# A nanobody on a helical bacterial target, change by change

## The starting design and how it sits

What is the target? It is a signal transduction histidine kinase dimerisation/phosphoacceptor domain-containing protein from Bacteria, and the sequence shown may be one domain of it.

Target sequence: MKNESTESGFDELMRLSRQFTRQQQEHTAKERQREEQGKKVQGVLQGLKELTVSMAIEQLKPVATPEIMRKVSALRGQKGTEDLRKLISNLAYDLEKNIDLISTSTPGMAPLTRSMKTLNILMDLYFSLH

What is the binder? It is a nanobody of 123 residues, numbered sequentially along the chain.

Starting design: QVQLQESGGGLVQAGGSLRLSCAASGRTSILRAIGWFRQAPGKEREFVTAIYWYGDSTNYADSVKGRFTISRDNAKNTAYLQMNSLKPEDTAVYYCAGSETYLMRRQKLYAYWGQGTQVTVSS

A model of the two together, with the target as the first chain:
Amino acid sequence: MKNESTESGFDELMRLSRQFTRQQQEHTAKERQREEQGKKVQGVLQGLKELTVSMAIEQLKPVATPEIMRKVSALRGQKGTEDLRKLISNLAYDLEKNIDLISTSTPGMAPLTRSMKTLNILMDLYFSLH
Amino acid sequence: QVQLQESGGGLVQAGGSLRLSCAASGRTSILRAIGWFRQAPGKEREFVTAIYWYGDSTNYADSVKGRFTISRDNAKNTAYLQMNSLKPEDTAVYYCAGSETYLMRRQKLYAYWGQGTQVTVSS
Repeated sequence: MKNESTESGFDELMRLSRQFTRQQQEHTAKERQREEQGKKVQGVLQGLKELTVSMAIEQLKPVATPEIMRKVSALRGQKGTEDLRKLISNLAYDLEKNIDLISTSTPGMAPLTRSMKTLNILMDLYFSLH
Repeated sequence: QVQLQESGGGLVQAGGSLRLSCAASGRTSILRAIGWFRQAPGKEREFVTAIYWYGDSTNYADSVKGRFTISRDNAKNTAYLQMNSLKPEDTAVYYCAGSETYLMRRQKLYAYWGQGTQVTVSS
């Protein structure tokens, strides 16, 4: 009688243990599926970022300095946009300080015009990556 | 190129509100910023506020911050200036302006201008 009662209680414990394990496995499977979907989305977003950076590099070629070209090219290997934001801030600051030196009738305004075009392309890039 | 047309100016009592509109037409894809400048009698034209044409970043002169709000409706190619808590010191001709640059505060960088709309704030 004790063995039957112990086996009945043991069978209930084993049933509850299997039920708990199944519930835990279902929860873990859902978490893995969400994680795998998240990795796929991140891969697509990284590919779009690198295409967008490559397009900006082509727009920059006729107007940007070699220093700016190197800095933008380095963005391909970066996960964030902090270096781009710093580059934009420095260029914008330099342009703001120099704007009052412009004469609208002076030949040779091309370097400042190129810097303004460079800033526009970098800002357009930044907004595309946001 | 780009044409800008203001509307919504008028006479209002101090503490009142007005909403200005700036409709952009033509080659608006070249715009990067749109903004408002104002010129009071006997004073130089001054920056009021601007917003990026592509983006939500805004810039406000200290004298209007908290009272004025700039916004944009891309479907209508229109920018708006909501002016609240108006003061007699806000009396001016208000000009809508468009820039091909992201540098919002410098009048020199705005290539396109509306004709202006009078805002008069009475005591």

How does it sit? It lies across two helical stretches of the target, roughly residues 95 to 103 and 116 to 128. From CDR1, Arg32 forms a salt bridge with target Asp124. From CDR2, Tyr52 rests on Met123 and Phe127. CDR3 supplies the rest: Tyr102 covers Asn120, Met123 and Phe127 and hydrogen-bonds to Asp124, Leu103 and Leu109 meet greasy helix residues, and Arg106 pairs with Glu96 and Asp100.

How is a change judged? By computation alone: the structures are modelled, and so is every verdict on whether binding improves, worsens or holds steady.

## CDR1 and the middle of CDR3

Trial 1: what happens with phenylalanine in place of Arg32 and valine in place of Leu103?

Result: the pair is predicted to diminish binding by a large margin, so the starting design remains the best design so far. Arg32 had its salt bridge with target Asp124, and Leu103 packed against Leu95, Glu96 and Leu119. The variant has no reliable modelled pose, so its new contacts can't be read. Phenylalanine has no charge to offer Asp124, which may be part of the problem, but the two changes are not separated here.

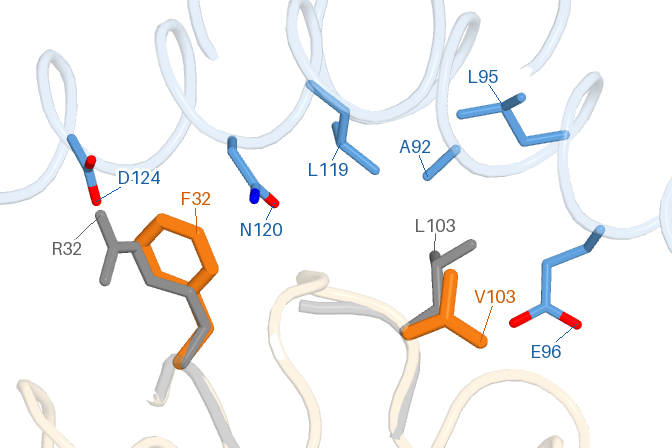
Phenylalanine in place of Arg32 and valine in place of Leu103 (orange; old side chains gray), laid onto the earlier design's pose, with target residues (blue) including Leu95, Glu96, Leu119 and Asp124. These views use one predicted model apiece and draw its polar contacts as dashes; the description keeps to bonds found in a majority of the models.

Trial 2: what do phenylalanine in place of Leu103 and asparagine in place of Arg106 do together?

Result: almost nothing; predicted binding is about level, and the best design so far stays as it was. Phe103 keeps the contacts of Leu103 and adds target Ala92. Asn106 only grazes Ile99, giving up the salt bridges with Glu96 and Asp100. The larger aromatic surface may offset the lost charge, though the pair can't show that.

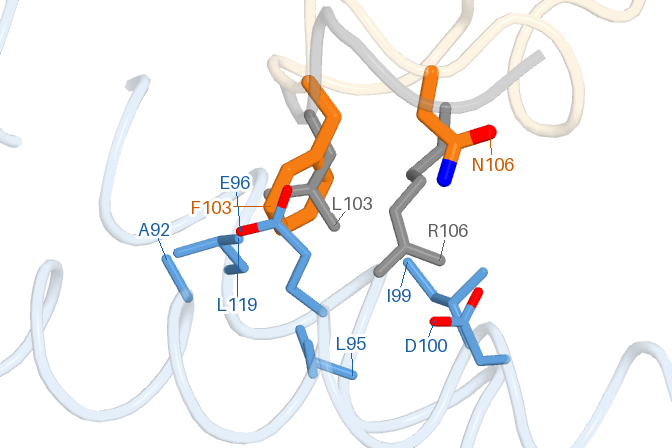
Phenylalanine in place of Leu103 and asparagine in place of Arg106, with target residues including Ala92, Glu96, Ile99 and Asp100.

## CDR2 beside Phe127, and its neighbor Tyr102

Trial 3: what does arginine in place of Tyr54 do?

Result: it brings a predicted gain, and this variant becomes the best design so far. Tyr54 made only slight contact with target Phe127. Arg54 lies against Phe127, and its side chain hydrogen-bonds to that residue's backbone and to Ser128. Arg32 also gains contact with Asn120. A long, charged side chain probably suits this partly polar edge better than tyrosine.

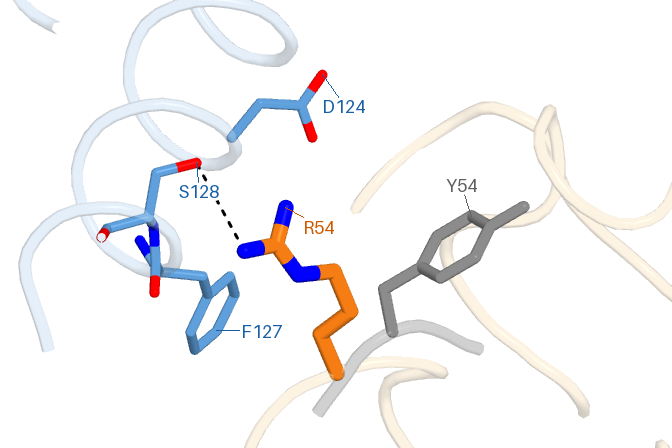
Arginine in place of Tyr54, with target residues Asp124, Phe127 and Ser128.

Trial 4: can asparagine in place of Tyr52 and tryptophan in place of Tyr102 work together?

Result: the double change is expected to be a much weaker binder, and the best design so far keeps both tyrosines. Tyr52 packed on target Met123 and Phe127; Tyr102 packed there too, and on Asn120, with a hydrogen bond to Asp124. No trustworthy pose emerges for the variant. Small, polar asparagine offers little to greasy Met123 and Phe127, a plausible cause, but tryptophan's share is unknown.

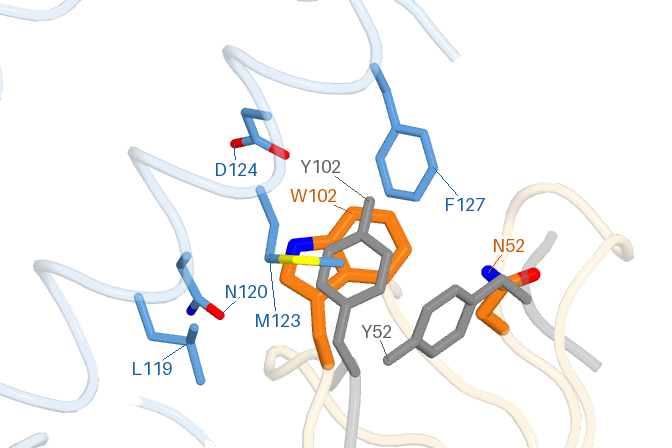
Asparagine in place of Tyr52 and tryptophan in place of Tyr102, with target residues including Asn120, Met123, Asp124 and Phe127.

## CDR3 from Glu100 to Ile103

Trial 5: what follows from valine in place of Thr101 and isoleucine in place of Leu103?

Result: the pair is predicted to boost binding and becomes the best design so far. Val101 stays on target Met116, as Thr101 did. Ile103 touches Leu95, Glu96 and Leu119, letting go of Ile99 and Met116. Nearby, Glu100 reaches Leu112 and the backbone of Tyr102 hydrogen-bonds to Asn120. Valine's greasier surface may suit Met116 better than threonine's, but credit belongs to the pair.

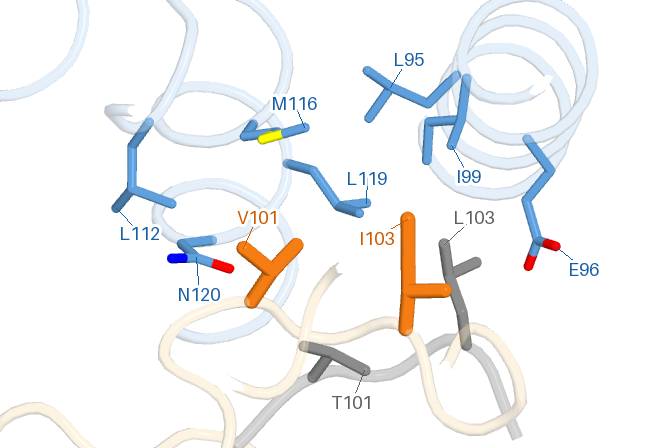
Valine in place of Thr101 and isoleucine in place of Leu103, with target residues including Leu95, Glu96, Met116 and Leu119.

Trial 6: what if glutamine stands in place of Glu100 and leucine in place of Tyr102?

Result: a large predicted loss, leaving the best design so far untouched. Glu100 packed on target Leu112 and used its backbone to hydrogen-bond to Asn120. Tyr102 covered Asn120, Met123, Asp124 and Phe127 and hydrogen-bonded to Asp124. The variant can't be placed with confidence. Leucine is greasy but cannot hydrogen-bond to Asp124 through its side chain, a likely handicap.

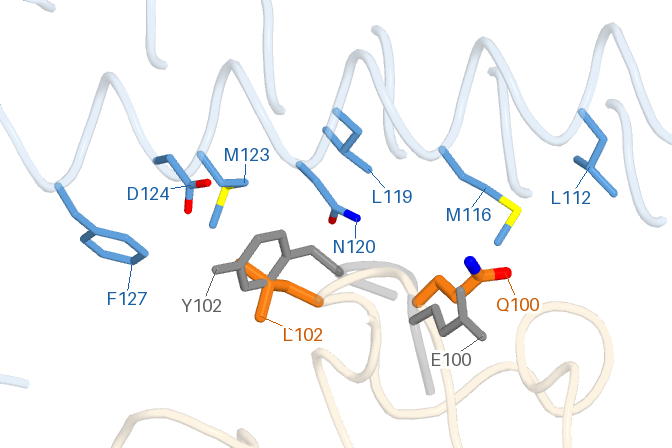
Glutamine in place of Glu100 and leucine in place of Tyr102, with target residues including Leu112, Asn120, Asp124 and Phe127.

Trial 7: and histidine in place of Tyr102, on its own?

Result: this single change is expected to hurt binding badly, so Tyr102 stays in the best design so far. His102 keeps the backbone hydrogen bond to target Asn120 and the packing on Asn120 and Met123. It loses Phe127 and all contact with Asp124. Histidine's smaller ring probably cannot replace tyrosine's combination of aromatic surface and hydroxyl.

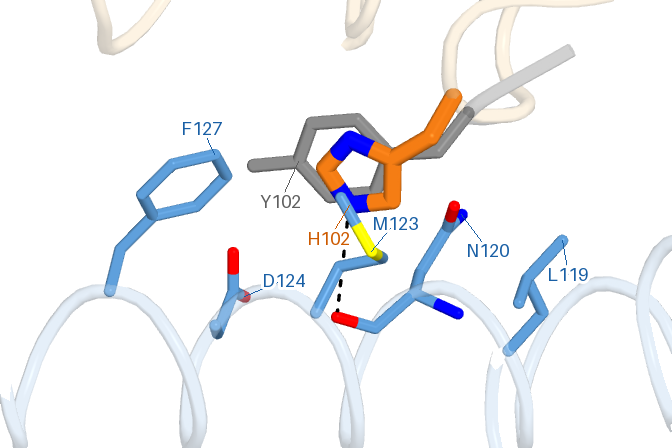
Histidine in place of Tyr102, with target residues including Asn120, Met123, Asp124 and Phe127.

## Arginines and their acidic partners

Trial 8: what happens with tyrosine in place of Arg54, the reverse of an earlier change?

Result: binding is predicted to fall sharply, and the best design so far keeps Arg54. That arginine now forms a salt bridge with target Asp124 as well as contacting Phe127 and Ser128. Tyr54 merely skims Phe127, and contacts by Glu100 and Tyr102 are lost too. The missing positive charge near Asp124 is a reasonable explanation.

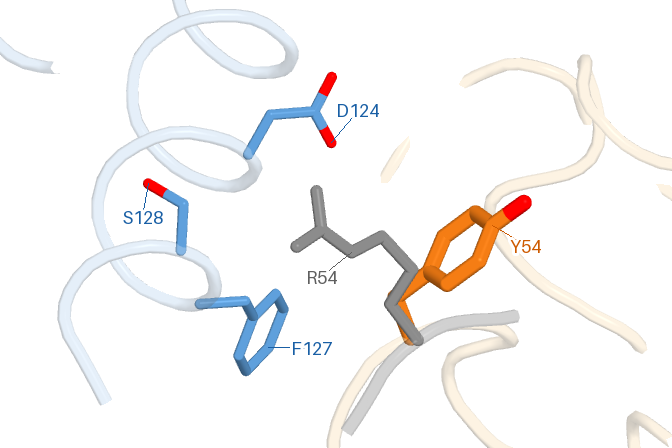
Tyrosine in place of Arg54, with target residues Asp124, Phe127 and Ser128.

Trial 9: can lysine in place of Arg32 and asparagine in place of Arg106 be combined?

Result: the predicted effect is close to nil, and the best design so far does not change. Lys32 still packs on target Asn120, without the modelled salt bridge to Asp124. Asn106 swaps its predecessor's contacts for a hydrogen bond to Asp100. Lysine keeps the positive charge at position 32, which may help limit the damage.

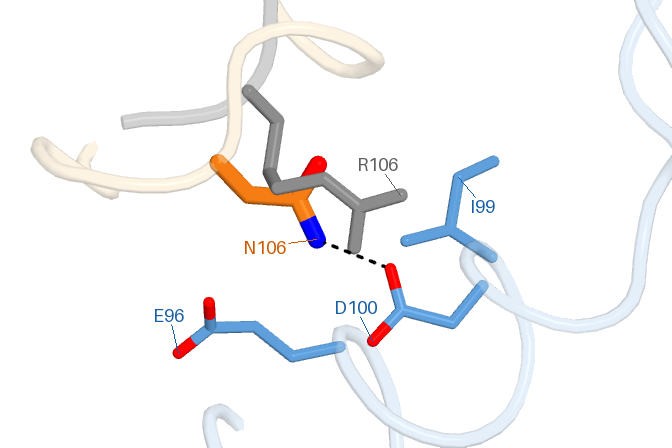
Asparagine in place of Arg106, with target residues Glu96, Ile99 and Asp100.

Trial 10: what do aspartate in place of Tyr102 and methionine in place of Leu109 bring?

Result: together they are expected to make a far weaker binder, so neither is carried forward. Tyr102 had its broad contact and its hydrogen bond to target Asp124, while Leu109 packed on Ile99 and Met116. The variant's pose is too uncertain to read. An aspartate near Asp124 would set like charges against each other, a likely penalty.

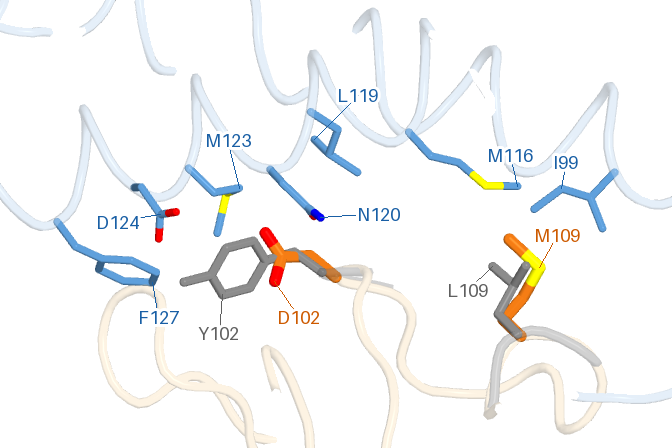
Aspartate in place of Tyr102 and methionine in place of Leu109, laid onto the earlier design's pose, with target residues including Ile99, Met116, Met123 and Asp124.

## Around Met116, Asp100 and Asn120

Trial 11: what if tyrosine replaces Val101 while leucine returns in place of Ile103?

Result: a predicted loss, so the best design so far keeps valine and isoleucine. Tyr101 still sits on target Met116, and Leu103 adds Met116 to its contacts. Arg106 gains a salt bridge with Glu96, and Lys108 a hydrogen bond to Ser103; Glu100 loses Leu112. These contacts, mostly gains, do not explain the decline.

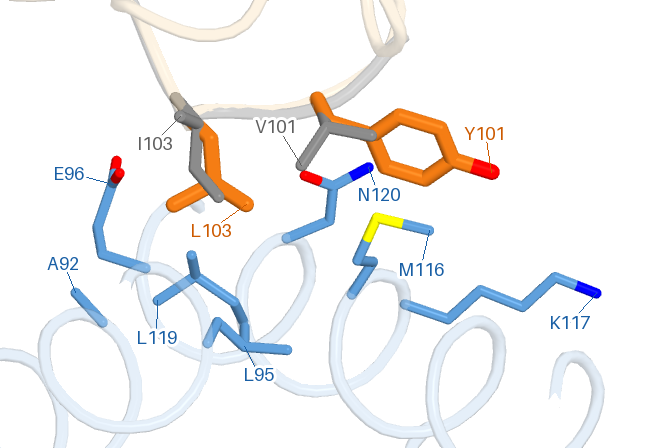
Tyrosine in place of Val101 and leucine in place of Ile103, with target residues including Leu95, Glu96, Met116 and Leu119.

Trial 12: how do isoleucine in place of Tyr52 and glutamine in place of Arg106 fare?

Result: the pair is predicted to weaken binding, and the best design so far stands. Ile52 holds target Phe127 but drops Met123. Gln106 packs on Glu96, losing Ile99 and the salt bridge with Asp100. Contacts by Glu100 and Leu109 shrink as well. Losing both aromatic surface and charge may explain the drop, in shares that remain unknown.

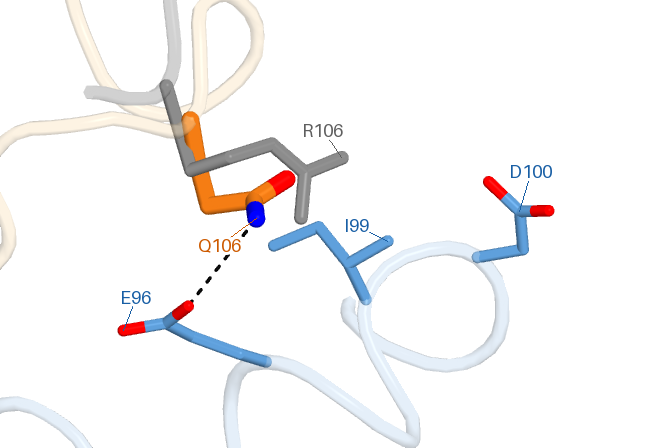
Glutamine in place of Arg106, with target residues Glu96, Ile99 and Asp100.

Trial 13: what do serine in place of Ile30 and tyrosine in place of Val101 do?

Result: this variant is expected to be a weaker binder, and the best design so far is unchanged. Position 30 has no steady target contact before or after. Tyr101 touches target Met116 and Lys117, but the pose shifts, and Ile103 loses Leu95 and Glu96. Tyrosine's bulk may be what disturbs the fit, though the serine is not ruled out.

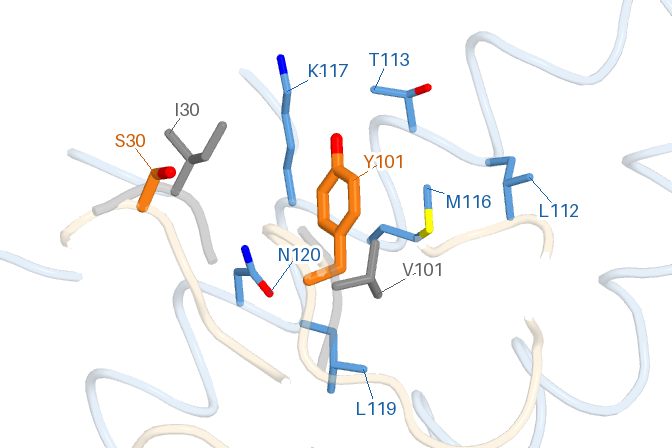
Serine in place of Ile30 and tyrosine in place of Val101, with target residues including Leu112, Met116, Lys117 and Leu119.

Trial 14: does tyrosine work in place of Arg32?

Result: it is predicted to diminish binding, so Arg32 remains in the best design so far. Tyr32 still packs on target Asn120 but has no salt bridge with Asp124. Several CDR3 contacts rearrange, with Arg106 leaving Ile99. The lost positive charge is the simplest explanation.

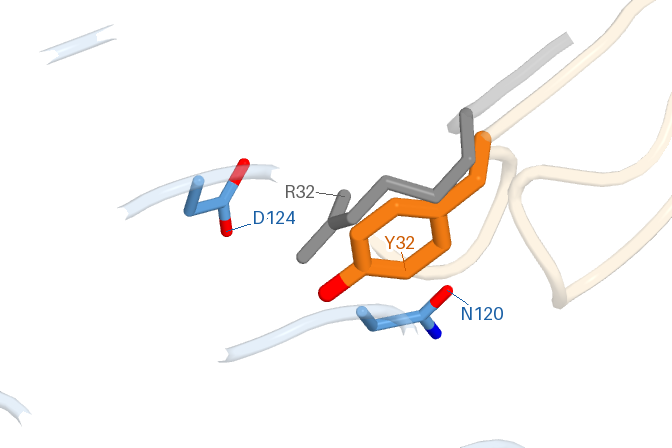
Tyrosine in place of Arg32, with target residues Asn120 and Asp124.

Trial 15: what comes of lysine in place of Arg106 and isoleucine in place of Leu109?

Result: the two together are expected to help, and they become part of the best design so far. Lys106 keeps the salt bridge with target Asp100 and packs on Glu96 and Ile99, without the hydrogen bond to Glu96's backbone. Ile109 holds Ile99 but leaves Met116. Charge and greasy character are both preserved, yet the contacts do not show why the pair improves on its predecessor.

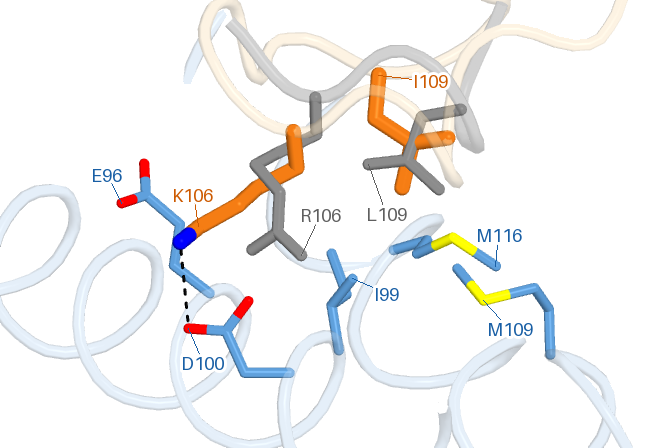
Lysine in place of Arg106 and isoleucine in place of Leu109, with target residues including Glu96, Ile99, Asp100 and Met116.

## Asp124 and its surroundings

Trial 16: what about leucine in place of Gly55 and lysine in place of Tyr102?

Result: a steep predicted loss, and the best design so far keeps glycine and tyrosine. Gly55 only brushed target Phe127, whereas Tyr102 contacted Asn120, Met123, Asp124 and Phe127. No dependable pose is available for the variant. Lysine could attract Asp124 but lacks an aromatic ring for its greasy neighbors, a possible reason for the failure.

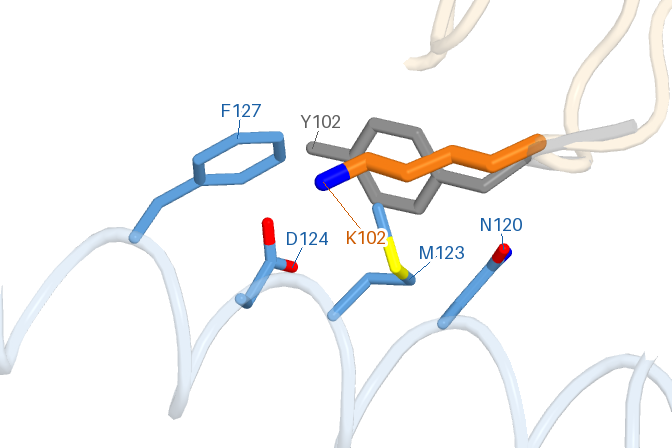
Lysine in place of Tyr102, laid onto the earlier design's pose, with target residues Asn120, Met123, Asp124 and Phe127.

Trial 17: what does phenylalanine in place of Arg32 do alone?

Result: it is predicted to hurt binding severely, and the best design so far stays put. Phe32 packs on target Asn120 and Asp124, but the salt bridge with Asp124 is gone. Contact without a positive charge appears to be a poor substitute here.

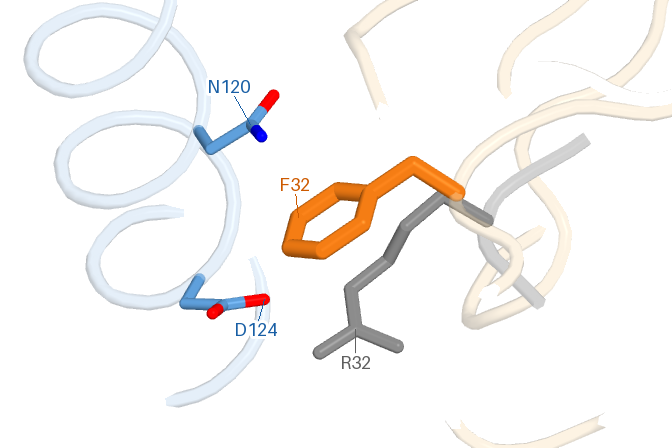
Phenylalanine in place of Arg32, with target residues Asn120 and Asp124.

## What this target wants from a binder

Which design ends up on top? The one from trial 15, with Arg54, Val101, Ile103, Lys106 and Ile109 replacing the starting residues. It is predicted to bind far better than the starting design.

Final design: QVQLQESGGGLVQAGGSLRLSCAASGRTSILRAIGWFRQAPGKEREFVTAIYWRGDSTNYADSVKGRFTISRDNAKNTAYLQMNSLKPEDTAVYYCAGSEVYIMRKQKIYAYWGQGTQVTVSS

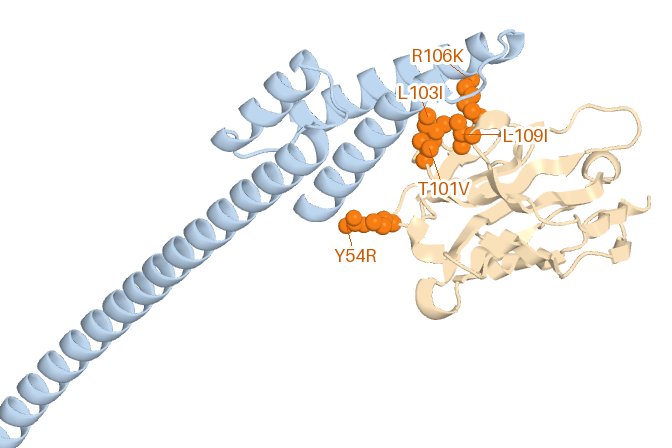
The whole final complex, target pale blue and binder pale orange, with the side chains that differ from the start as orange spheres.

Which positions carry the interface? The predictions favor positive charge around target Asp124. Arginine suits position 32, where phenylalanine and tyrosine each hurt alone; lysine was tried only in a roughly neutral pair. Arginine also suits position 54, where tyrosine does worse in both directions of the swap. Tyr102 looks hardest to replace: histidine fails alone, and tryptophan, leucine, aspartate and lysine all fail in pairs. Tyr52 is probably worth keeping, though its replacements were never tested alone.

What suits the rest of CDR3? Compact, greasy side chains are favored at 101, 103 and 109, facing Met116, Leu95, Leu119 and Ile99, but the evidence comes from pairs. Lysine at 106 can pair with Asp100, yet asparagine appears in two roughly neutral pairs, so charge there seems helpful rather than essential.

What should be avoided? The predictions advise against giving up the positive charge at 32 or 54, or the tyrosine at 102. Tyrosine at 101 is also a doubtful choice, since both pairs containing it lose ground.